Student: Here is the target, an HNH domain-containing protein from Lactobacillus: MTDDKNFYSHGEWTRVKNGRINYDKKTCQVCGRKYKETNKFNVDHIIMRKLLQEDQWYDKTNLWTLCTCCNGIKQSLEHIFNDNQLQTITKSQWIKLIRNNKNYCKAKCQH

And here is the starting nanobody: QVQLQESGGGLVQPGGSLRLSCAASGLTSDIYMTSWYRQAPGKERELVATTQSFDDKLQYADSVKGRFTISRDNAKNTVSLQMNSLKPEDTAVYYCNLIAFSRSGGRSYWGQGTQVTVSS

In silico complex, binder last:
Amino acid sequence: MTDDKNFYSHGEWTRVKNGRINYDKKTCQVCGRKYKETNKFNVDHIIMRKLLQEDQWYDKTNLWTLCTCCNGIKQSLEHIFNDNQLQTITKSQWIKLIRNNKNYCKAKCQH
Amino acid sequence: QVQLQESGGGLVQPGGSLRLSCAASGLTSDIYMTSWYRQAPGKERELVATTQSFDDKLQYADSVKGRFTISRDNAKNTVSLQMNSLKPEDTAVYYCNLIAFSRSGGRSYWGQGTQVTVSS
């Protein structure tokens, strides 16, 4: 399995990431916040990359653009679930989960 | 202290039915996800059925689809698994799992398990 550091620093991922941010119109898909700068975003795998086979890593239906705050909340929430549960959580459910958990992370997310 | 108690397991002949129940006590948090898992001897624990609060989406393992039904009784704060048309391959310890959120964050809770044996 490719190490996360190698995957996310690879040139192919950088092109996919930047393209996805523009496709999502530089808008966080959870909170709707817009930024001019692409470094305000991460492109997230809705189902974590480590749970996917290599031919699924660039599947557009499993990618979305999140602001740094919402991305951080999702990463924290992922630790609560086991691998089987993580594969059942849809995009719409992640939106609700992240929004419902902003209150204990207020200092991390200025909206 | 949150505790989960499974019940309803036992010995049943092939083709029979059982209804498992999972009761949560001491829970003061909002339940997000309720799941049933099972583990046969020498095998890894596998997901059987899941229900989620936000959209009432139900998910089942392919091996139990059409035979098992997960349901939730909010008045009794219980989750059930109706198991019909049981096969010897369904023999396992069945575990209840809850994911619940409070102001301090989310937590995963597990029951101790209940044995289901399908045998002539």
């Amino acid at each position: 399995m490719t190490d996360d550091k190698n995957f996310y620093s690879h040139g192919e991922w950088t092109r996919v990431k930047n393209g996805r941010i523009n496709y999502d119109k530089k808008t966080c898909q959870v909170c709707g916040r817009k930024y001019k700068e692409t470094n305000k975003f991460n492109v997230d795998h809705i189902i974590m990359r480590k749970l996917l086979q290599e031919d699924q890593w660039y599947d557009k239906t499993n990618l979305w653009t999140l602001c740094t705050c919402c991305n951080g909340i999702k990463q924290s929430l992922e630790h609560i679930f086991n691998d089987n549960q993580l594969q059942t959580i849809t995009k719409s459910q992640w939106i609700k989960l992240i929004r419902n958990n902003k209150n204990y992370c207020k200092a991390k997310c200025q909206h | 202290q949150v505790q989960l108690q499974e019940s309803g397991g036992g010995l049943v002949q092939p083709g029979g039915s059982l209804r498992l129940s999972c009761a949560a006590s001491g829970l003061t948090s909002d339940i997000y996800m309720t799941s049933w898992y099972r583990q046969a001897p020498g095998k890894e624990r596998e997901l059987v059925a899941t229900t989620q609060s936000f959209d009432d989406k139900l998910q089942y393992a392919d091996s139990v689809k059409g035979r098992f039904t997960i349901s939730r009784d909010n008045a009794k704060n219980t989750v059930s698994l109706q198991m019909n048309s049981l096969k010897p391959e369904d023999t396992a310890v069945y575990y209840c799992n809850l994911i619940a959120f409070s102001r301090s964050g989310g937590r995963s809770y597990w029951g101790q398990g209940t044995q289901v044996t399908v045998s002539s």

Where do they meet?

Tutor: The binder covers a largely helical patch, with hydrophobic target residues Leu77, Ile80, Phe81 and Leu97 beside polar Gln85, Thr88 and Gln93. Numbering is sequential along each chain, rather than by an antibody scheme. All structures and outcomes here are computed predictions, untested by experiment.

Student: The first trial swaps D55L and N97G in the binder. What happens?

Tutor: Asp55 in CDR2 hydrogen-bonds to target Gln93, and Asn97 in CDR3 to target Gln85. Computed binding goes down, with no reliable pose. Neither new side chain can hydrogen-bond, which may explain it.

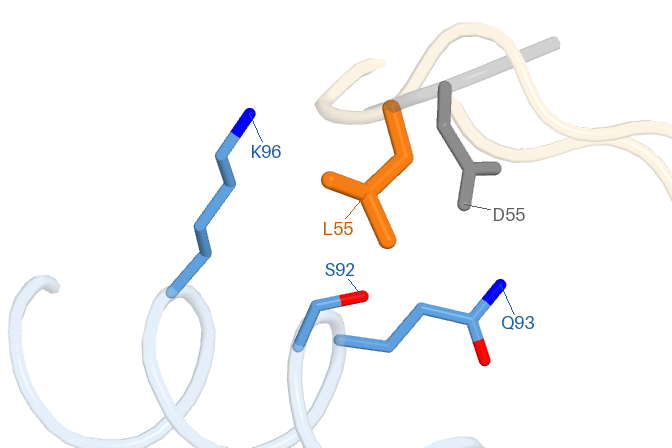
D55L near target Gln93 and Lys96, with the old side chain gray, the new one orange and target residues blue. Dashes in these pictures mark polar contacts in a single prediction; the discussion ignores those that don't recur across predictions.

Student: What about Q52W with Q59L, in CDR2?

Tutor: Gln52 hydrogen-bonds to target Thr88 and Gln93, and Gln59 to the Thr88 backbone. Predicted affinity increases, so both swaps stay. Trp52 lies against target Phe81, Ile89, Gln93 and Leu97, and Leu59 against Thr88. Burying hydrophobic surface probably outweighs the lost bonds.

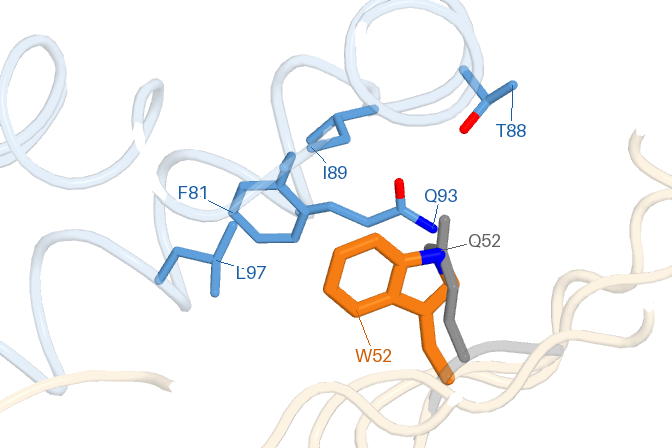
Q52W among target Phe81, Ile89, Gln93 and Leu97.

Student: And F101L with S108I, in CDR3?

Tutor: Phe101 contacts target Leu77, Ile80, Leu97 and Asn101, while Ser108 grazes Ile80. The pair comes out far behind in the prediction, without a dependable pose. Leucine may cover less than the ring, though Ile108 could also matter.

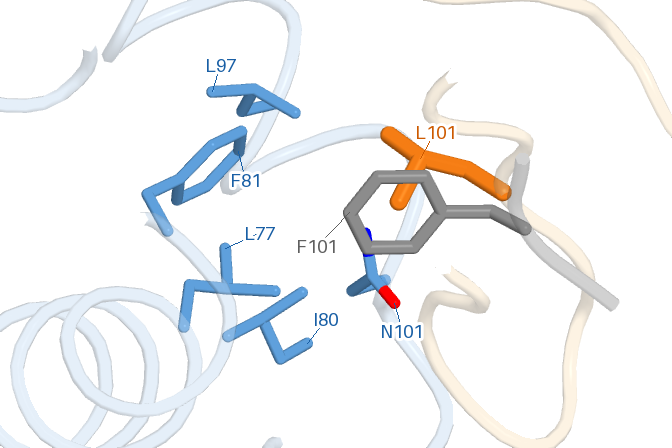
F101L beside target Leu77, Ile80 and Leu97.

Student: How do Y32L and G106V fare?

Tutor: Tyr32 in CDR1 touches target Leu97 and hydrogen-bonds to Asn100, while Gly106 in CDR3 skims Ile80. Predicted affinity decreases sharply. Leu32 keeps only Leu97. Val106 meets target Leu77 and Ile80 as binder Phe101 loses them, suggesting competition for that surface.

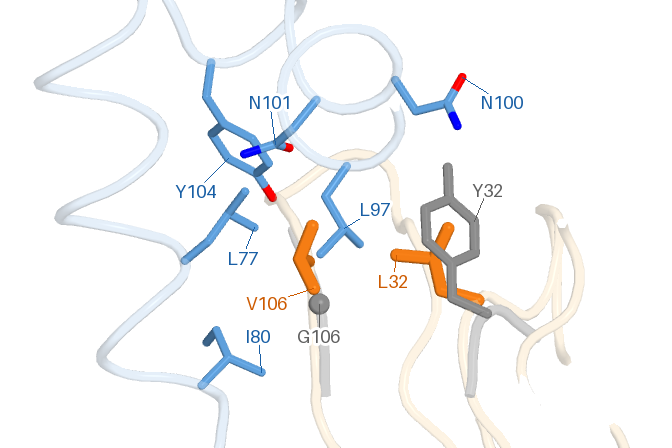
Y32L and G106V near target Leu77, Ile80, Leu97 and Asn100.

Student: What does W52M do alone?

Tutor: Trp52 spans target Phe81, Ile89, Gln93 and Leu97. This is expected to be a much weaker binder, and its placement is uncertain. A slim, flexible methionine probably cannot replace the broad indole ring.

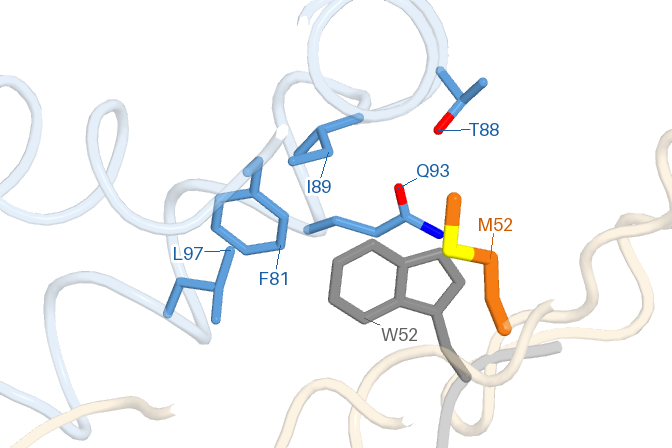
W52M facing target Phe81, Ile89 and Leu97.

Student: And W52Y with D55Y?

Tutor: These replace that same tryptophan and the aspartate bonded to target Gln93. Computed binding goes down steeply, with no trustworthy pose. Tyr52 may be too small or Tyr55 too bulky.

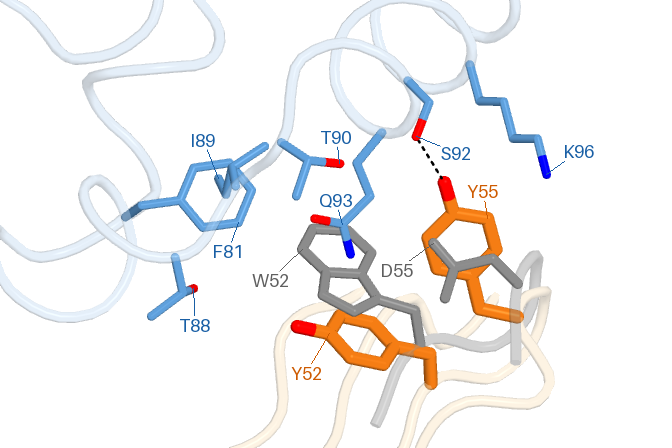
W52Y and D55Y around target Phe81, Ile89 and Gln93.

Student: What about S35T, at the end of CDR1?

Tutor: Ser35 just brushes target Gln85. The swap comes out ahead in the prediction and joins the best design so far. Thr35 hydrogen-bonds to Gln85, and binder Tyr37 settles against target Asn84. The added methyl may help orient the hydroxyl.

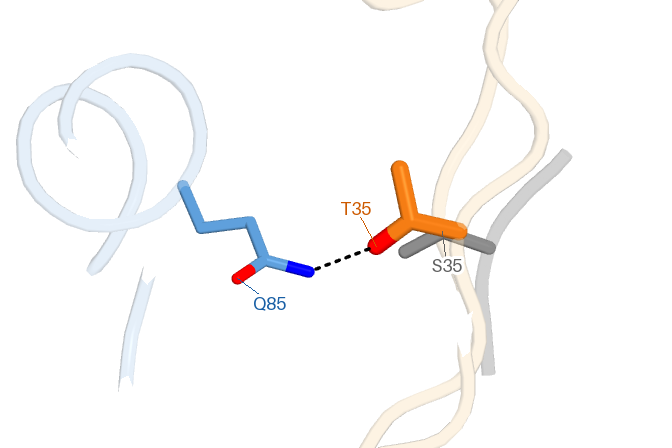
S35T next to target Gln85.

Student: What does G106T do?

Tutor: Gly106 lightly touches target Ile80 and Tyr104. Predicted affinity is about unchanged, so glycine stays. Thr106 contacts target Leu77 and hydrogen-bonds to Asn101, but binder Phe101 loses Leu77 and Ile80, and Trp52 loses Phe81. Gains and losses seem to cancel.

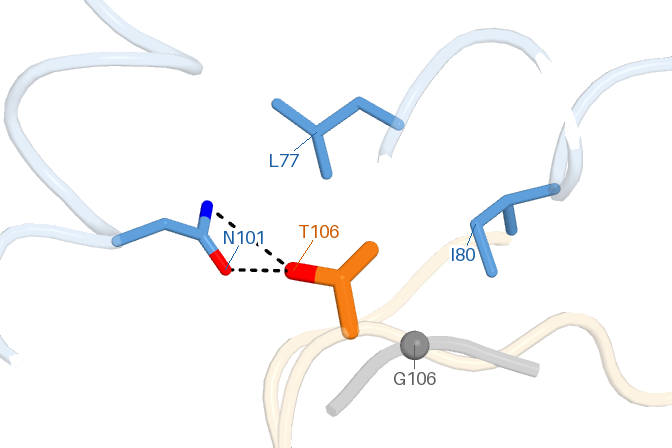
G106T near target Leu77, Ile80 and Asn101.

Student: And Y32F with S104R?

Tutor: Tyr32 touches target Leu97 and bonds to Asn100, while Ser104 in CDR3 grazes target Tyr104. Computed binding goes down markedly. Phe32 lies on target Phe81 and Leu97, Arg104 finds no lasting partner, and binder Trp52 loses Phe81 and Ile89. Removing the hydroxyl may let the ring drift and disturb Trp52.

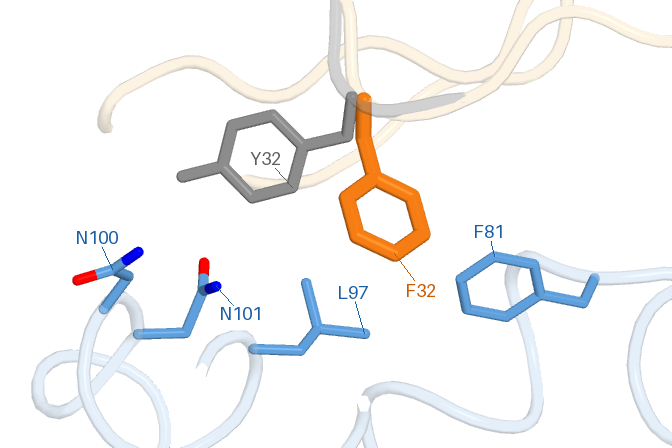
Y32F near target Phe81, Leu97 and Asn100.

Student: How about N97Y?

Tutor: Asn97 hydrogen-bonds to target Gln85. Predicted affinity decreases greatly. Tyr97 bonds to the target Ile80 backbone instead, while binder Phe101 loses target Leu97. The ring is probably too large for this spot.

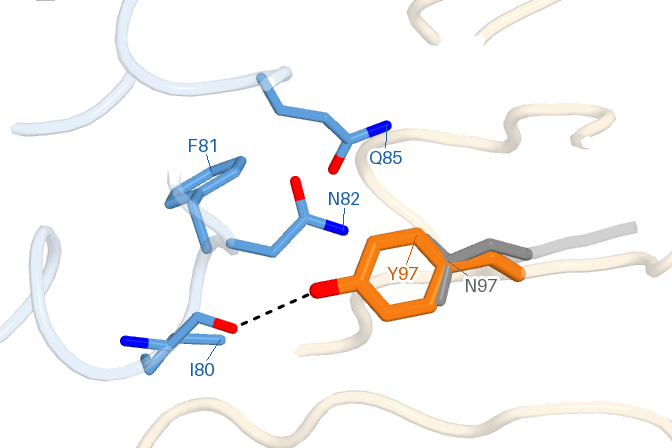
N97Y beside target Ile80 and Gln85.

Student: What follows from F54I with I99S?

Tutor: Phe54 in CDR2 covers target Gln93, Lys96 and Leu97, and Ile99 in CDR3 covers Ile80, Phe81 and Gln85. The pair is expected to be a far weaker binder. Ile54 keeps only Lys96, and Ser99 scarcely reaches its neighbors. Both smaller side chains likely sacrifice packing.

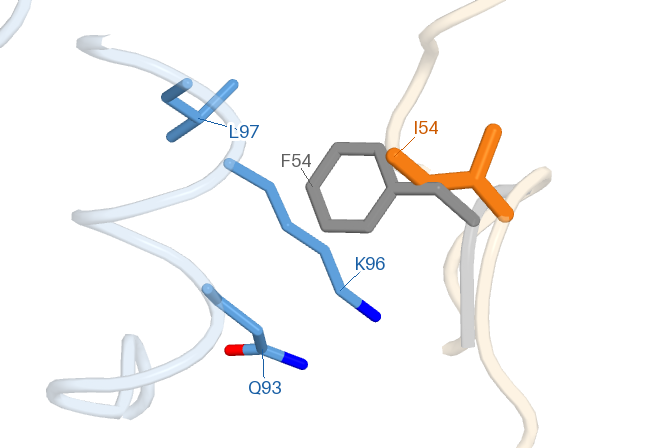
F54I against target Gln93, Lys96 and Leu97.

Student: And T35P with G105D?

Tutor: Thr35 bonds to target Gln85, and Gly105 in CDR3 skims target Tyr104. They come out far behind in the prediction, with no reliable pose. Proline removes the hydroxyl and may distort the strand, while aspartate could restrict the loop.

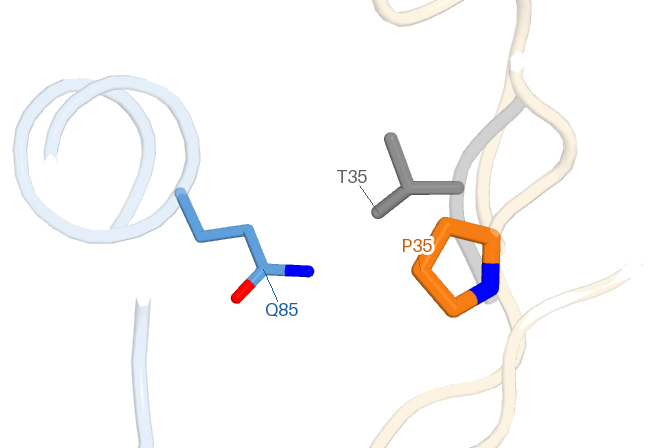
T35P by target Gln85.

Student: What about D55T with R107S?

Tutor: Asp55 bonds to target Gln93, and Arg107 in CDR3 brushes Ile80. Computed binding goes down a long way, and no clear pose emerges. Every Asp55 replacement tried accompanies a predicted loss, suggesting its bond matters, but none comes alone.

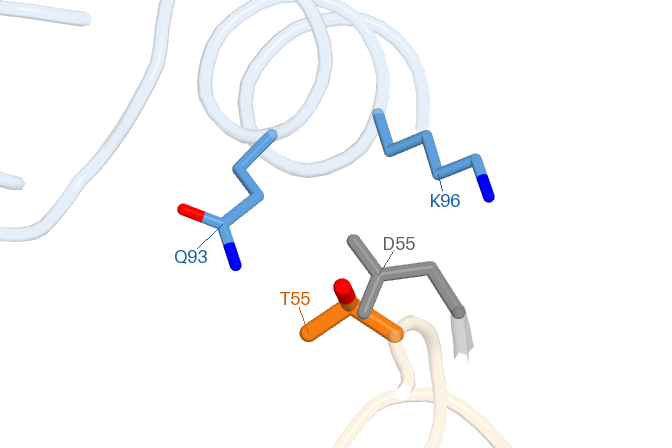
D55T near target Gln93 and Lys96.

Student: And K57L with L58K, in CDR2?

Tutor: Lys57 grazes target Ser92 and Gln93, and Leu58 has no persistent contact. Predicted affinity increases greatly, and both are kept. Leu57 only brushes target Thr90 and Gln93, and Lys58 has no lasting partner, so their contacts don't explain it. The effect may be indirect: binder Ile31 gains target Lys96 and Asn100, and binder Thr50 gains Thr88, though Tyr32 and Phe54 lose Leu97.

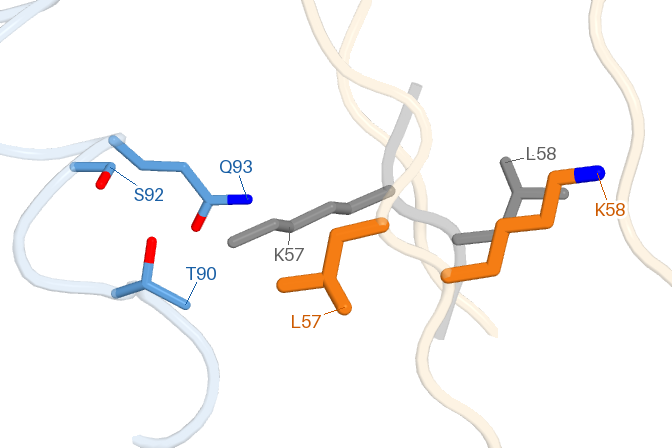
K57L and L58K near target Thr90, Ser92 and Gln93.

Student: What does G106S do?

Tutor: Gly106 skims target Ile80. The swap comes out behind in the prediction. Ser106 rests on Ile80, but binder residues 102 to 104 lose their hold on target Asn100 and Lys102. Glycine's flexibility may help that stretch fit in this design.

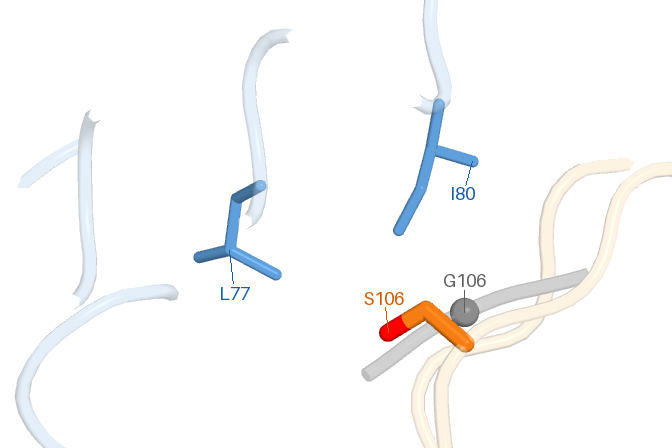
G106S beside target Leu77 and Ile80.

Student: And R103S with G106P?

Tutor: Arg103 in CDR3 lies against target Lys102, their backbones hydrogen-bonded, and Gly106 grazes Ile80. Computed binding goes down heavily. Pro106 reaches target Leu77, Asn101 and Tyr104, but Ser103 loses contact, as do binder Ile31 and Thr50. A reshaped loop may shift the whole binder.

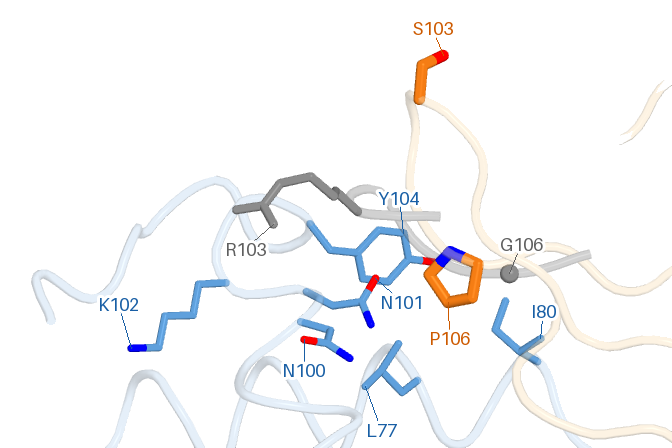
G106P and R103S near target Leu77, Asn101, Lys102 and Tyr104.

Student: How does F101Y fare?

Tutor: Phe101 now sits on target Phe81 and Leu97. The variant is expected to be a much weaker binder. Tyr101 leaves both for target Asn101, probably because its hydroxyl is costly to bury among hydrophobic residues.

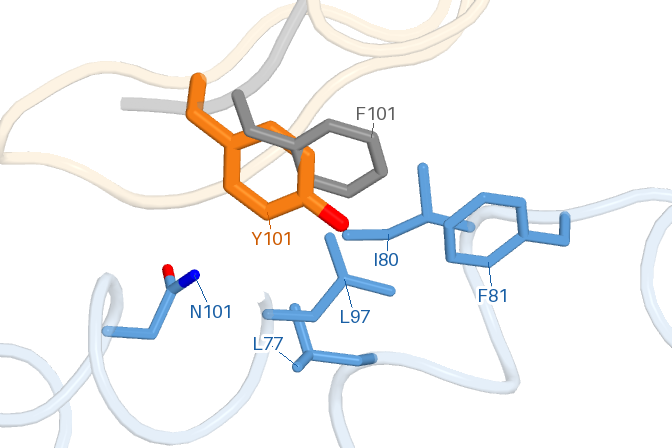
F101Y near target Phe81, Leu97 and Asn101.

Student: And F101Y together with R107P?

Tutor: Again Phe101 starts on target Phe81 and Leu97, with Arg107 brushing Ile80. Predicted affinity decreases sharply, and the pose is uncertain. Tyrosine alone already costs a lot, so proline's share is unclear.

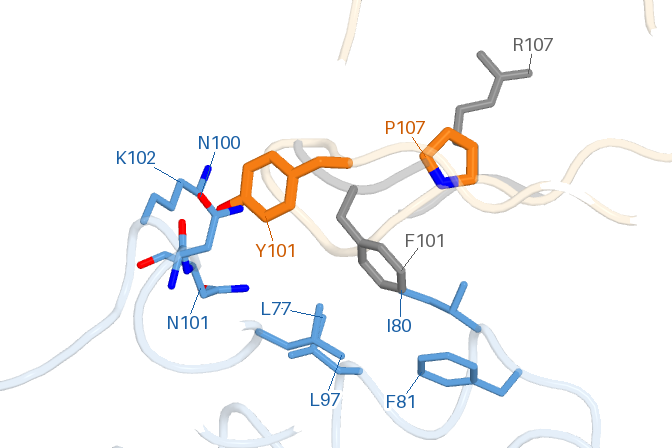
F101Y and R107P laid onto the earlier design's pose, near target Ile80, Phe81 and Leu97.

Student: Which design is best overall?

Tutor: The one carrying S35T, Q52W, K57L, L58K and Q59L, which comes out far ahead of the start in the prediction, with a confidently modelled interface: QVQLQESGGGLVQPGGSLRLSCAASGLTSDIYMTTWYRQAPGKERELVATTWSFDDLKLYADSVKGRFTISRDNAKNTVSLQMNSLKPEDTAVYYCNLIAFSRSGGRSYWGQGTQVTVSS

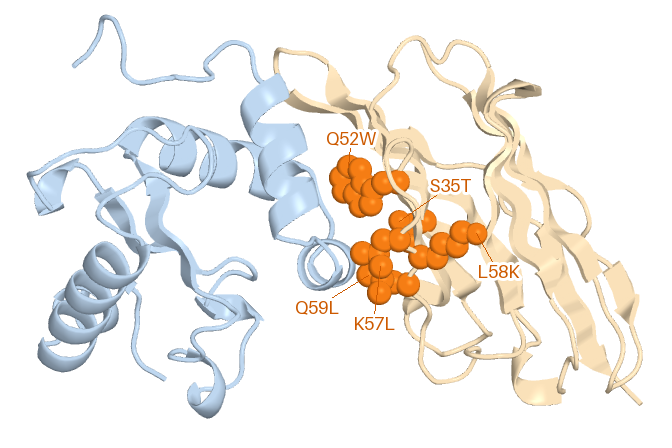
The final complex, with the target pale blue, the binder pale orange and the changed side chains as orange spheres.

Student: So what does this target want from a binder?

Tutor: The predictions favor a hydrophobic core of binder Trp52, Ile99 and Phe101 over target Ile80, Phe81, Ile89 and Leu97, flanked by Phe54 on Lys96 and Leu59 on Thr88. Around it they favor compact hydrogen-bonding side chains: Thr35 and Asn97 for target Gln85, and probably Asp55 for Gln93. Leu57 with Lys58 is favored as a pair, for unclear reasons, and nothing tried improves on Tyr32 or Gly106.

They disfavor shrinking the core residues, adding a hydroxyl to Phe101, putting a bulky ring at binder position 97, and probably introducing prolines. A new contact seems worthwhile only when the existing core stays in place.